A nanobody against a bacterial DUF2239 family protein

A helical surface that mixes charged and small hydrophobic side chains poses a double problem. A binder must cover the nonpolar patches while supplying partners for any charges it takes away from water. The target here, a bacterial DUF2239 family protein, offers such a surface to a nanobody. The structures are predicted, and every verdict on binding is computed from them rather than measured.

Target sequence: MEETFTAFEGSRRVAAGSRAELTERLIAAGYRPGAPLLVFSDLTGQETDLDLTGRQMPAVPRGRGRPKLGVRAKEITLLPRHWDWLARQRGGASATIRRLIDTAMKAPDTGARRDAAFRFCNAIAGDLPGFEEAMRALYAGKGFADAVAHWPRDIRAHAVRLAEPG

Starting nanobody: QVQLQESGGGLVQAGGSLRLSCAASGSNFILGIVDWDRQAPGKQRELVATITSTGSTKYADSVKGRFTISRDNAKNTVYLQMNSLKPEDTAVYYCNALIKEKGRPYEDYWGQGTQVTVSS

Here is the predicted structure of the unmutated complex.
Amino acid sequence: MEETFTAFEGSRRVAAGSRAELTERLIAAGYRPGAPLLVFSDLTGQETDLDLTGRQMPAVPRGRGRPKLGVRAKEITLLPRHWDWLARQRGGASATIRRLIDTAMKAPDTGARRDAAFRFCNAIAGDLPGFEEAMRALYAGKGFADAVAHWPRDIRAHAVRLAEPG
Amino acid sequence: QVQLQESGGGLVQAGGSLRLSCAASGSNFILGIVDWDRQAPGKQRELVATITSTGSTKYADSVKGRFTISRDNAKNTVYLQMNSLKPEDTAVYYCNALIKEKGRPYEDYWGQGTQVTVSS
């Protein structure tokens, strides 16, 4: 899964896509280095910078559809009871860990989504009326959409998208 | 899959009233925040009114006191009651809704618009 980003100029959403796609679209639309853009990860809500110089040769996504073997070996440390449990699983430790991680990645992660919405709102909406009340509603798990309803439409829509349990 | 359809536009004399409807149709969706926008010829689109899923409302200053937004969640329909209409209210009126379909995040949906013409 490729991480996506969303760009704002002031309160207006101007484009979204992968880092490469978004960069290409913004350059094509006439944005240059120093443009008054804020760009956020759709996954983490963190602000990031794009290289708008126009000097890139965007990487063609090679390796999409590359067969099977994208695994890498790295060392991890687990408690003895974790190793004991993994040793008893069909398919072995590595396959079991991959399966568990895949399952966890599909599960709703309410905390991560709330944090993503918070980071986005803090960066772009921190001086809007009702910001503090909206953040309380966000972490309370109810009333967030009502609390941000009076914000600029593109900001509130993205905030609700980030916050909503998947 | 989910579609928004505006209705209720037309020609009316100044001082008159119209009621616009924005009906959401489809299966397995939640109708969230709904806006009414309008766009007069040669003008920028203007936010007119907002209503949340719980019924909280907000209005543009130019229509406050004359327009009322409401919703009927059982019918997935939002209404804009427009009273004391003025020629400057002439525009195409659009609904915009933040809608959650099962298995998808909230997305913005737009209707096709309905023409309101107020004659002097």

Numbering runs sequentially along each chain, without an antibody scheme. At the outset, the nanobody's Asp35 forms salt bridges with target Arg153 and Arg156, Asp37 pairs with Arg153, and Glu107 with Arg161. Its Thr52 and Thr54 hydrogen-bond to target Asp146, while Ile33, Leu98 and Tyr106 cover a patch including target Ala145, Ala149, Ala157 and Val160. Substitutions are always made in the nanobody, on the best design so far, called the incumbent.

The first design examines Lys100 to Tyr and Pro105 to Trp, both in CDR3. Predicted binding is greatly diminished. The original residues only graze the target around Glu164, and the variant has no reliable pose. Added bulk or an altered loop shape may be responsible.

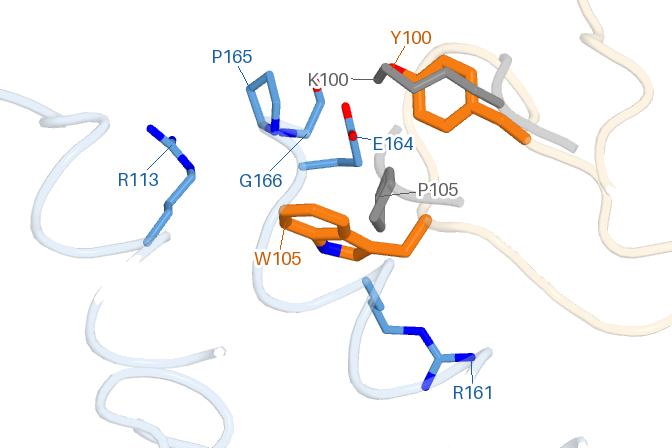
Pro105 to Trp and Lys100 to Tyr near target Arg161 and Glu164, with old side chains gray, new ones orange and target residues blue. Only one of the repeated predictions is pictured each time, with dashes for its possible hydrogen bonds; the discussion ignores those that don't recur across predictions.

The Ile33 to Pro variant, altered in CDR1, is expected to bind more tightly, and becomes the incumbent. Proline keeps contact with target Ala145 and Ala149 but not Arg156. Nanobody Ser53 takes over hydrogen bonding to Asp146 from the threonines, and Asn96 gains a bond to Arg153, so the benefit may come from reseating the binder.

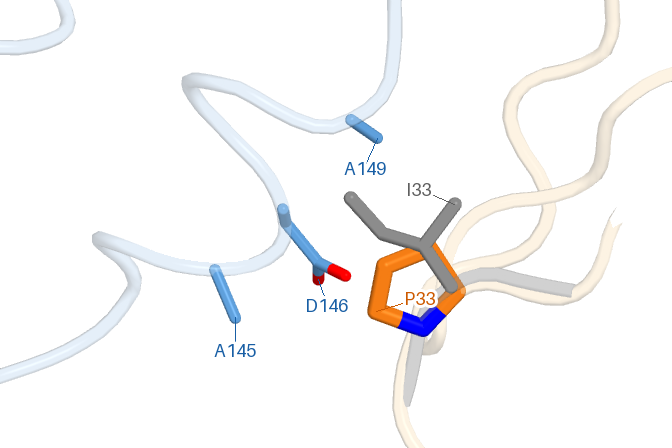
Ile33 to Pro beside target Ala145, Asp146 and Ala149, with the old binder laid onto the new pose.

Following Lys58 to Tyr and Asn96 to His, the binder is predicted to hold far less tightly. Lys58 lay against target His150, and Asn96 hydrogen-bonded to Arg153 and Arg156. No dependable pose remains. Histidine may fit poorly between the arginines, though tyrosine could also be at fault.

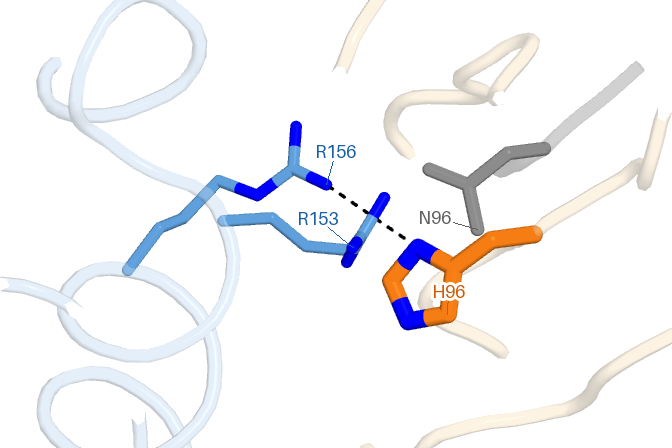
Asn96 to His beside target Arg153 and Arg156.

Next comes Pro33 to Met alone. Computed binding is sharply weakened. Proline rested on target Ala145 and Ala149, whereas methionine yields no convincing complex. Hydrophobicity by itself seems insufficient here, and shape or rigidity may matter.

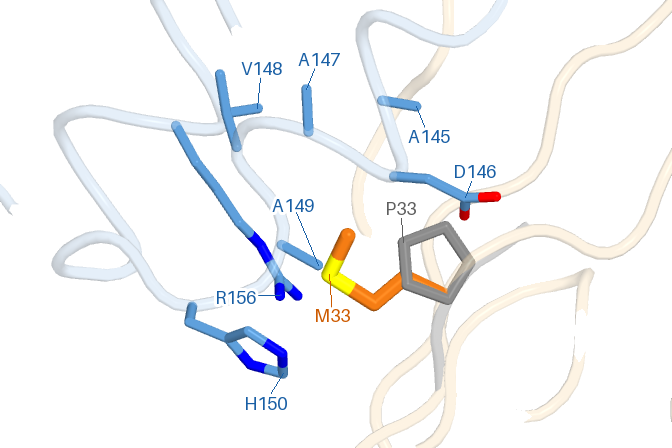
Pro33 to Met near target Ala145, Ala149 and Arg156, with the variant laid onto the earlier pose.

The variant with Pro33 to Tyr and Gly103 to Ser is expected to bind about as well as the incumbent, which stays. Tyrosine covers the same alanines and also lies against target Arg156, hydrogen-bonding to it, while position 103 loses a marginal contact. Nanobody Asn96 and Leu98 give up contacts with the arginines, perhaps cancelling the gain.

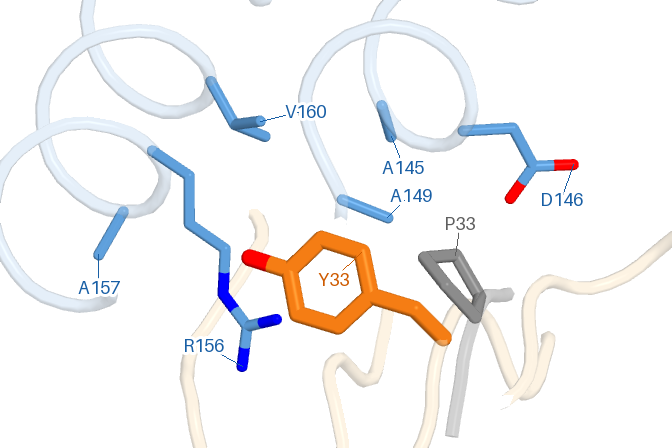
Pro33 to Tyr among target Ala145, Ala149 and Arg156.

After Thr57 to Ala, Lys58 to Asn, Arg104 to Leu and Tyr106 to Trp, predicted binding tightens, and all are carried forward. Tryptophan retains tyrosine's contacts with target Ala145 and Val160 and adds packing and a hydrogen bond to Glu164, although nanobody Lys100 loses its salt bridge there. The other positions change little in their contacts. The broader ring, with its NH donor, is a plausible contributor, but its effect is not isolated.

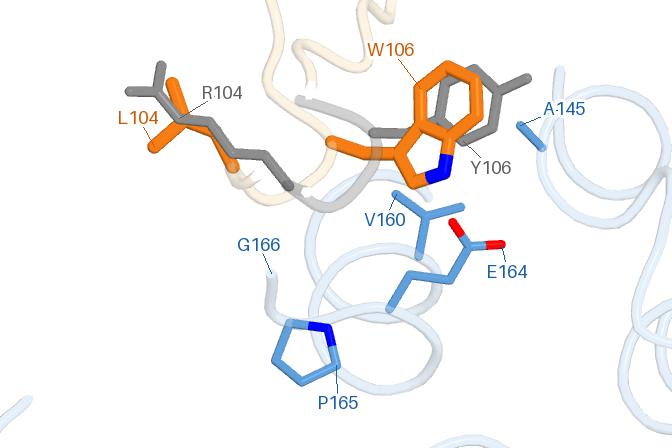
Tyr106 to Trp and Arg104 to Leu near target Ala145, Val160 and Glu164.

Here Ser53 to Asp and Leu98 to Ile are examined. Modelled binding falls steeply, with no trustworthy pose. Ser53 hydrogen-bonded to target Asp146, which a new carboxylate would probably repel. Isoleucine's branching may also spoil leucine's fit against Arg156 and Val160.

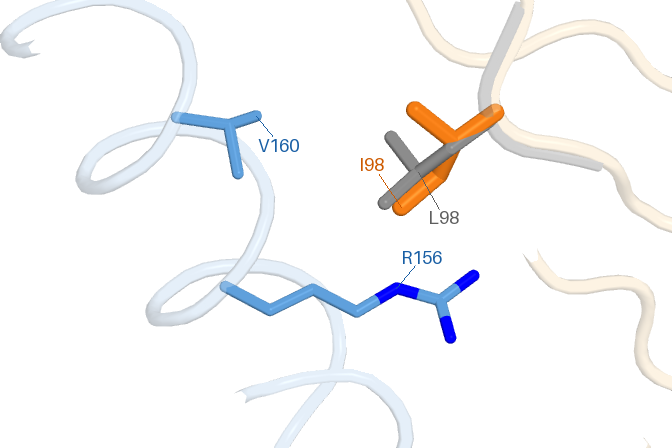
Leu98 to Ile near target Arg156 and Val160, with the variant laid onto the earlier pose.

The Asp35 to Val and Pro105 to Thr variant is predicted to bind much less tightly. Valine merely brushes target Arg153 and Arg156, where aspartate made salt bridges. Position 105 shifts from target Arg161 and Pro165 to Glu164. Leaving the arginines without their shared counterion is the likelier cost.

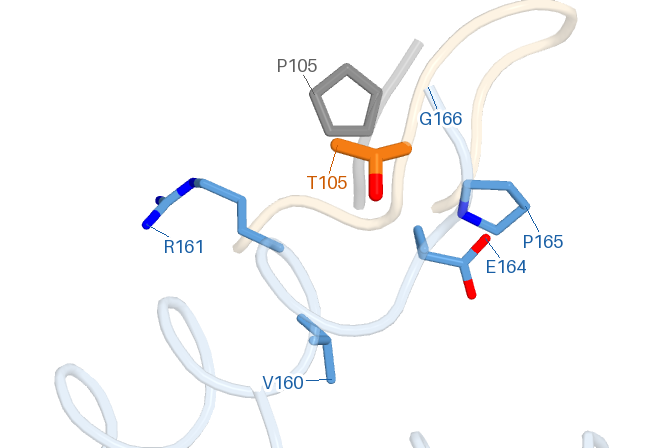
Pro105 to Thr near target Arg161, Glu164 and Pro165.

Following Asp35 to Gln, Thr52 to His, Asn96 to Gln and Glu107 to Gln, expected binding is far weaker. The old residues met target Asp146, Arg153, Arg156 and Arg161, and the variant finds no secure placement. Neutral amides cannot replace the charge of carboxylates, which may explain much of the loss.

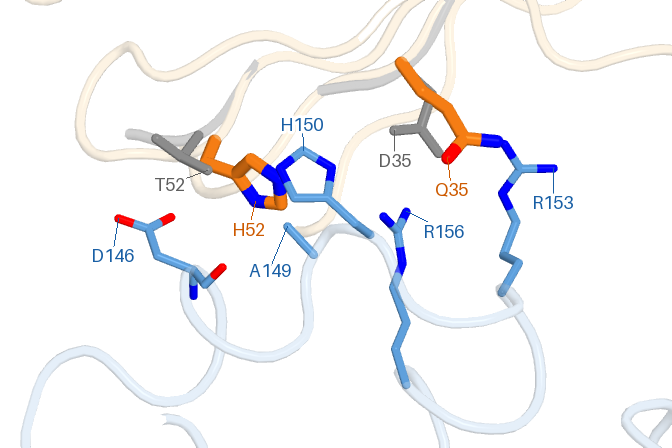
Thr52 to His and Asp35 to Gln near target Asp146, Arg153 and Arg156, with the variant laid onto the earlier pose.

Thr50 to Glu and Thr54 to Asn, both in CDR2, are examined together. Predicted binding is severely reduced, and the pose becomes uncertain. Thr50 sat against target His150, while Thr54 lightly touched Asp146. A long, charged glutamate may be hard to accommodate, but these modest contacts do not settle the cause.

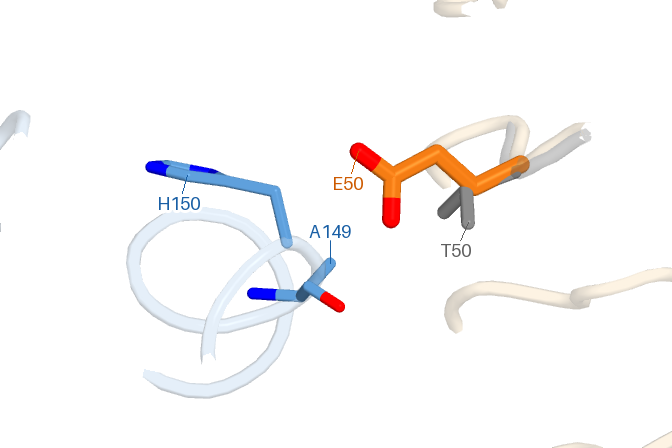
Thr50 to Glu beside target Ala149 and His150.

The variant combining Asp35 to Glu, Asn58 to Ile, Trp106 to His and Glu107 to Tyr is expected to bind far more weakly. It cannot be placed reliably. The substitutions lengthen the partner of target Arg153 and Arg156, alter the neighbor of His150, shrink the ring over Val160 and remove the charge facing Arg161. Any could contribute.

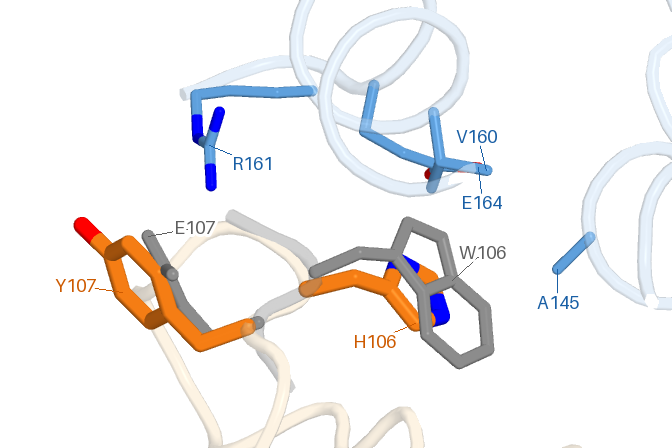
Trp106 to His and Glu107 to Tyr near target Val160, Arg161 and Glu164.

With Asn28 to Asp, the binder is predicted to hold about as tightly as the incumbent, which is retained. Neither side chain makes lasting contact with the target. Negative charge away from the interface appears to offer little.

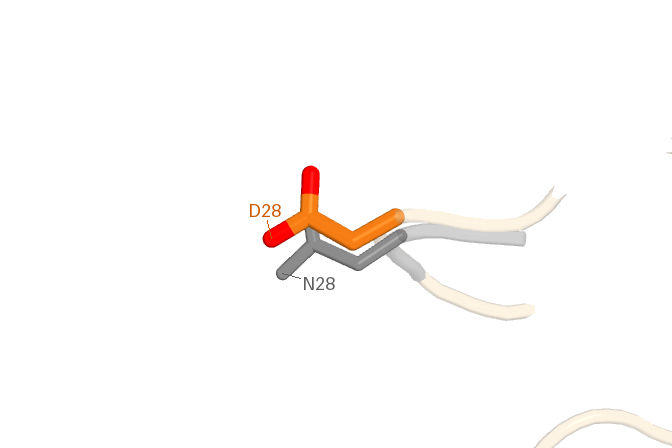
Asn28 to Asp, with no target residue close enough to be drawn.

Leu98 to Tyr and Asp108 to Glu come next. Computed binding drops heavily, leaving no credible pose. Leu98 fitted against target Arg156 and Val160, while Asp108 touched Arg153 and paired with Arg156. Both replacements are larger and may crowd the helix.

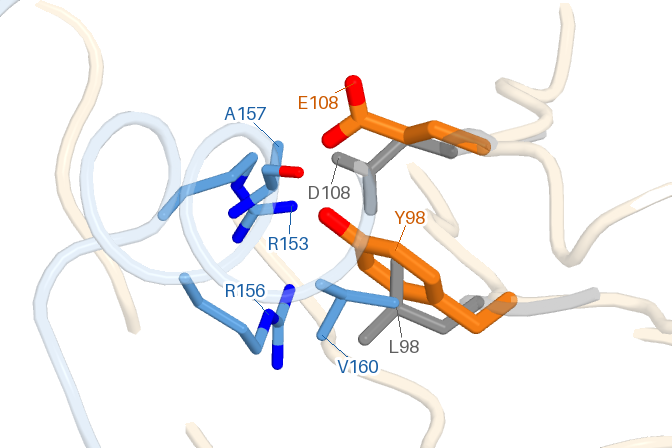
Leu98 to Tyr and Asp108 to Glu near target Arg153, Arg156 and Val160.

The Lys102 to Pro and Asp108 to Asn variant is expected to bind more tightly, and takes over as incumbent. Asparagine trades the salt bridge with target Arg156 for a hydrogen bond and also bonds to the backbone of Arg153, where an amide can donate and a carboxylate cannot. Nanobody Trp106 gains a backbone hydrogen bond to Arg161 but leaves Ala145. Pro102 has no steady target contact, yet might help by stiffening CDR3.

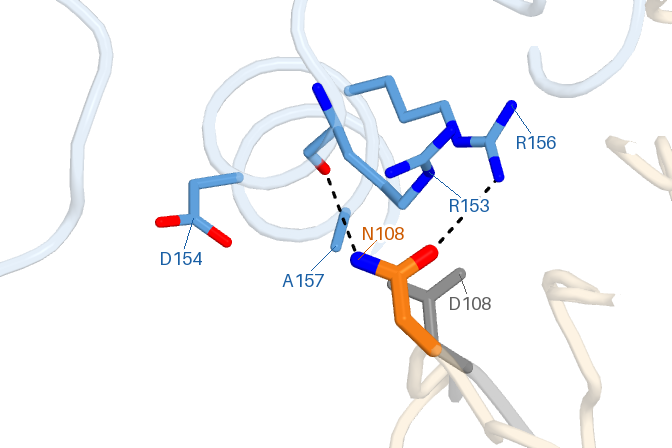
Asp108 to Asn beside target Arg153 and Arg156.

Following Ser53 to Tyr and Trp106 to Leu, predicted binding is much looser, with no well-defined pose. Serine hydrogen-bonded to target Asp146, and tryptophan covered Val160 and bonded to Glu164. Tyrosine may be too large for the former role, while leucine lacks the breadth and the donor for the latter.

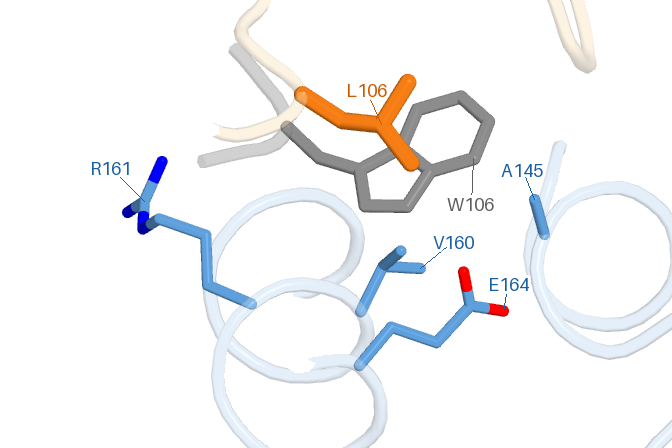
Trp106 to Leu near target Val160, Arg161 and Glu164, with the variant laid onto the earlier pose.

Here Pro33 to Tyr is examined with Leu104 to Ile. Predicted binding is enhanced, and both are kept. Tyrosine extends proline's alanine contacts to target Arg156 and Val160 and hydrogen-bonds to the backbone of Ala145. Nanobody Thr52 and Thr54 reclaim Asp146 from Ser53, while position 104 stays clear of the target. The earlier design with tyrosine was neutral, so its value may depend on the surrounding residues.

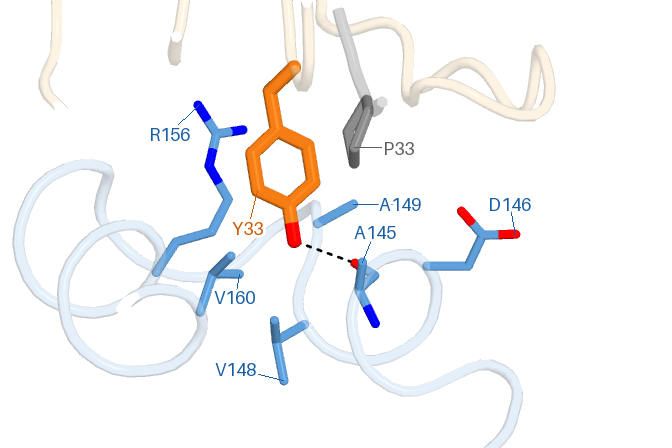
Pro33 to Tyr among target Ala145, Ala149, Arg156 and Val160.

The Tyr33 to Phe and Asn108 to Tyr variant is expected to bind far less tightly, and no convincing complex forms in the model. Phenylalanine lacks the hydroxyl for bonding to target Ala145, while a large ring replaces the compact amide against Arg153. Either could account for the loss.

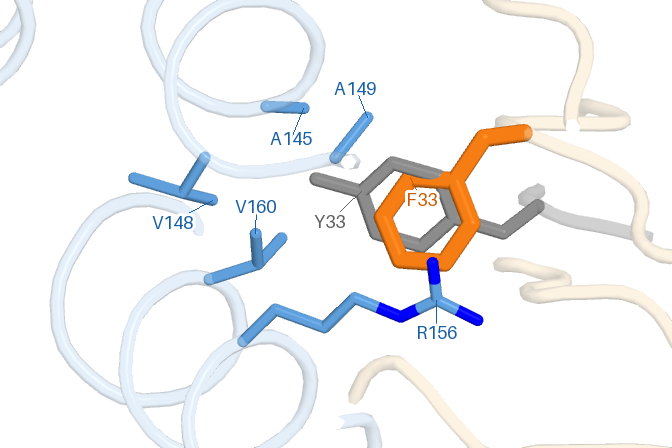
Tyr33 to Phe near target Ala145, Ala149 and Arg156.

The best design overall is thus the one that introduces Tyr33 with Ile104, and it also carries Ala57, Asn58, Pro102, Trp106 and Asn108. Its interface is confidently modelled, and its predicted binding is far better than that of the start.

Final nanobody: QVQLQESGGGLVQAGGSLRLSCAASGSNFILGYVDWDRQAPGKQRELVATITSTGSANYADSVKGRFTISRDNAKNTVYLQMNSLKPEDTAVYYCNALIKEPGIPWENYWGQGTQVTVSS

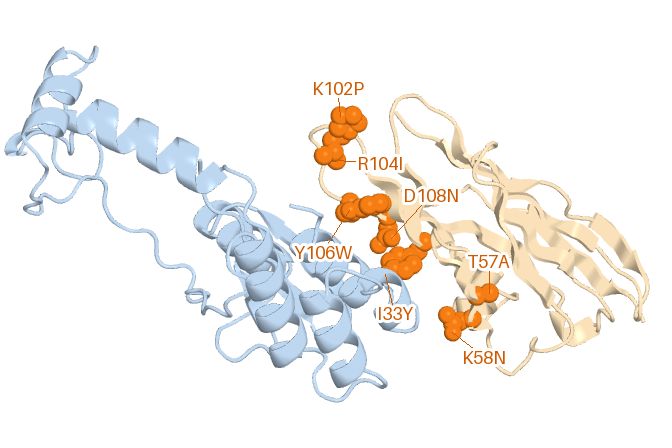
The final complex, with the target pale blue, the binder pale orange and side chains that differ from the start as orange spheres.

The predictions favor carboxylates facing the target's arginines: nanobody Asp35 and Asp37 at Arg153, Asp35 also at Arg156, and Glu107 at Arg161. Compact amides at 96 and 108 fit alongside them. The alanine and valine patch is best covered by Tyr33, whose hydroxyl can reach the target backbone, together with Leu98 and Trp106. Target Asp146 suits small hydroxyl side chains at 52 to 54.

The predictions disfavor methionine at 33 and, less certainly because these substitutions came in groups, replacing Asp35, Leu98, Pro105 or Glu107, shrinking the ring at 106, enlarging 96 or 108, and placing an acid or a bulky ring next to target Asp146.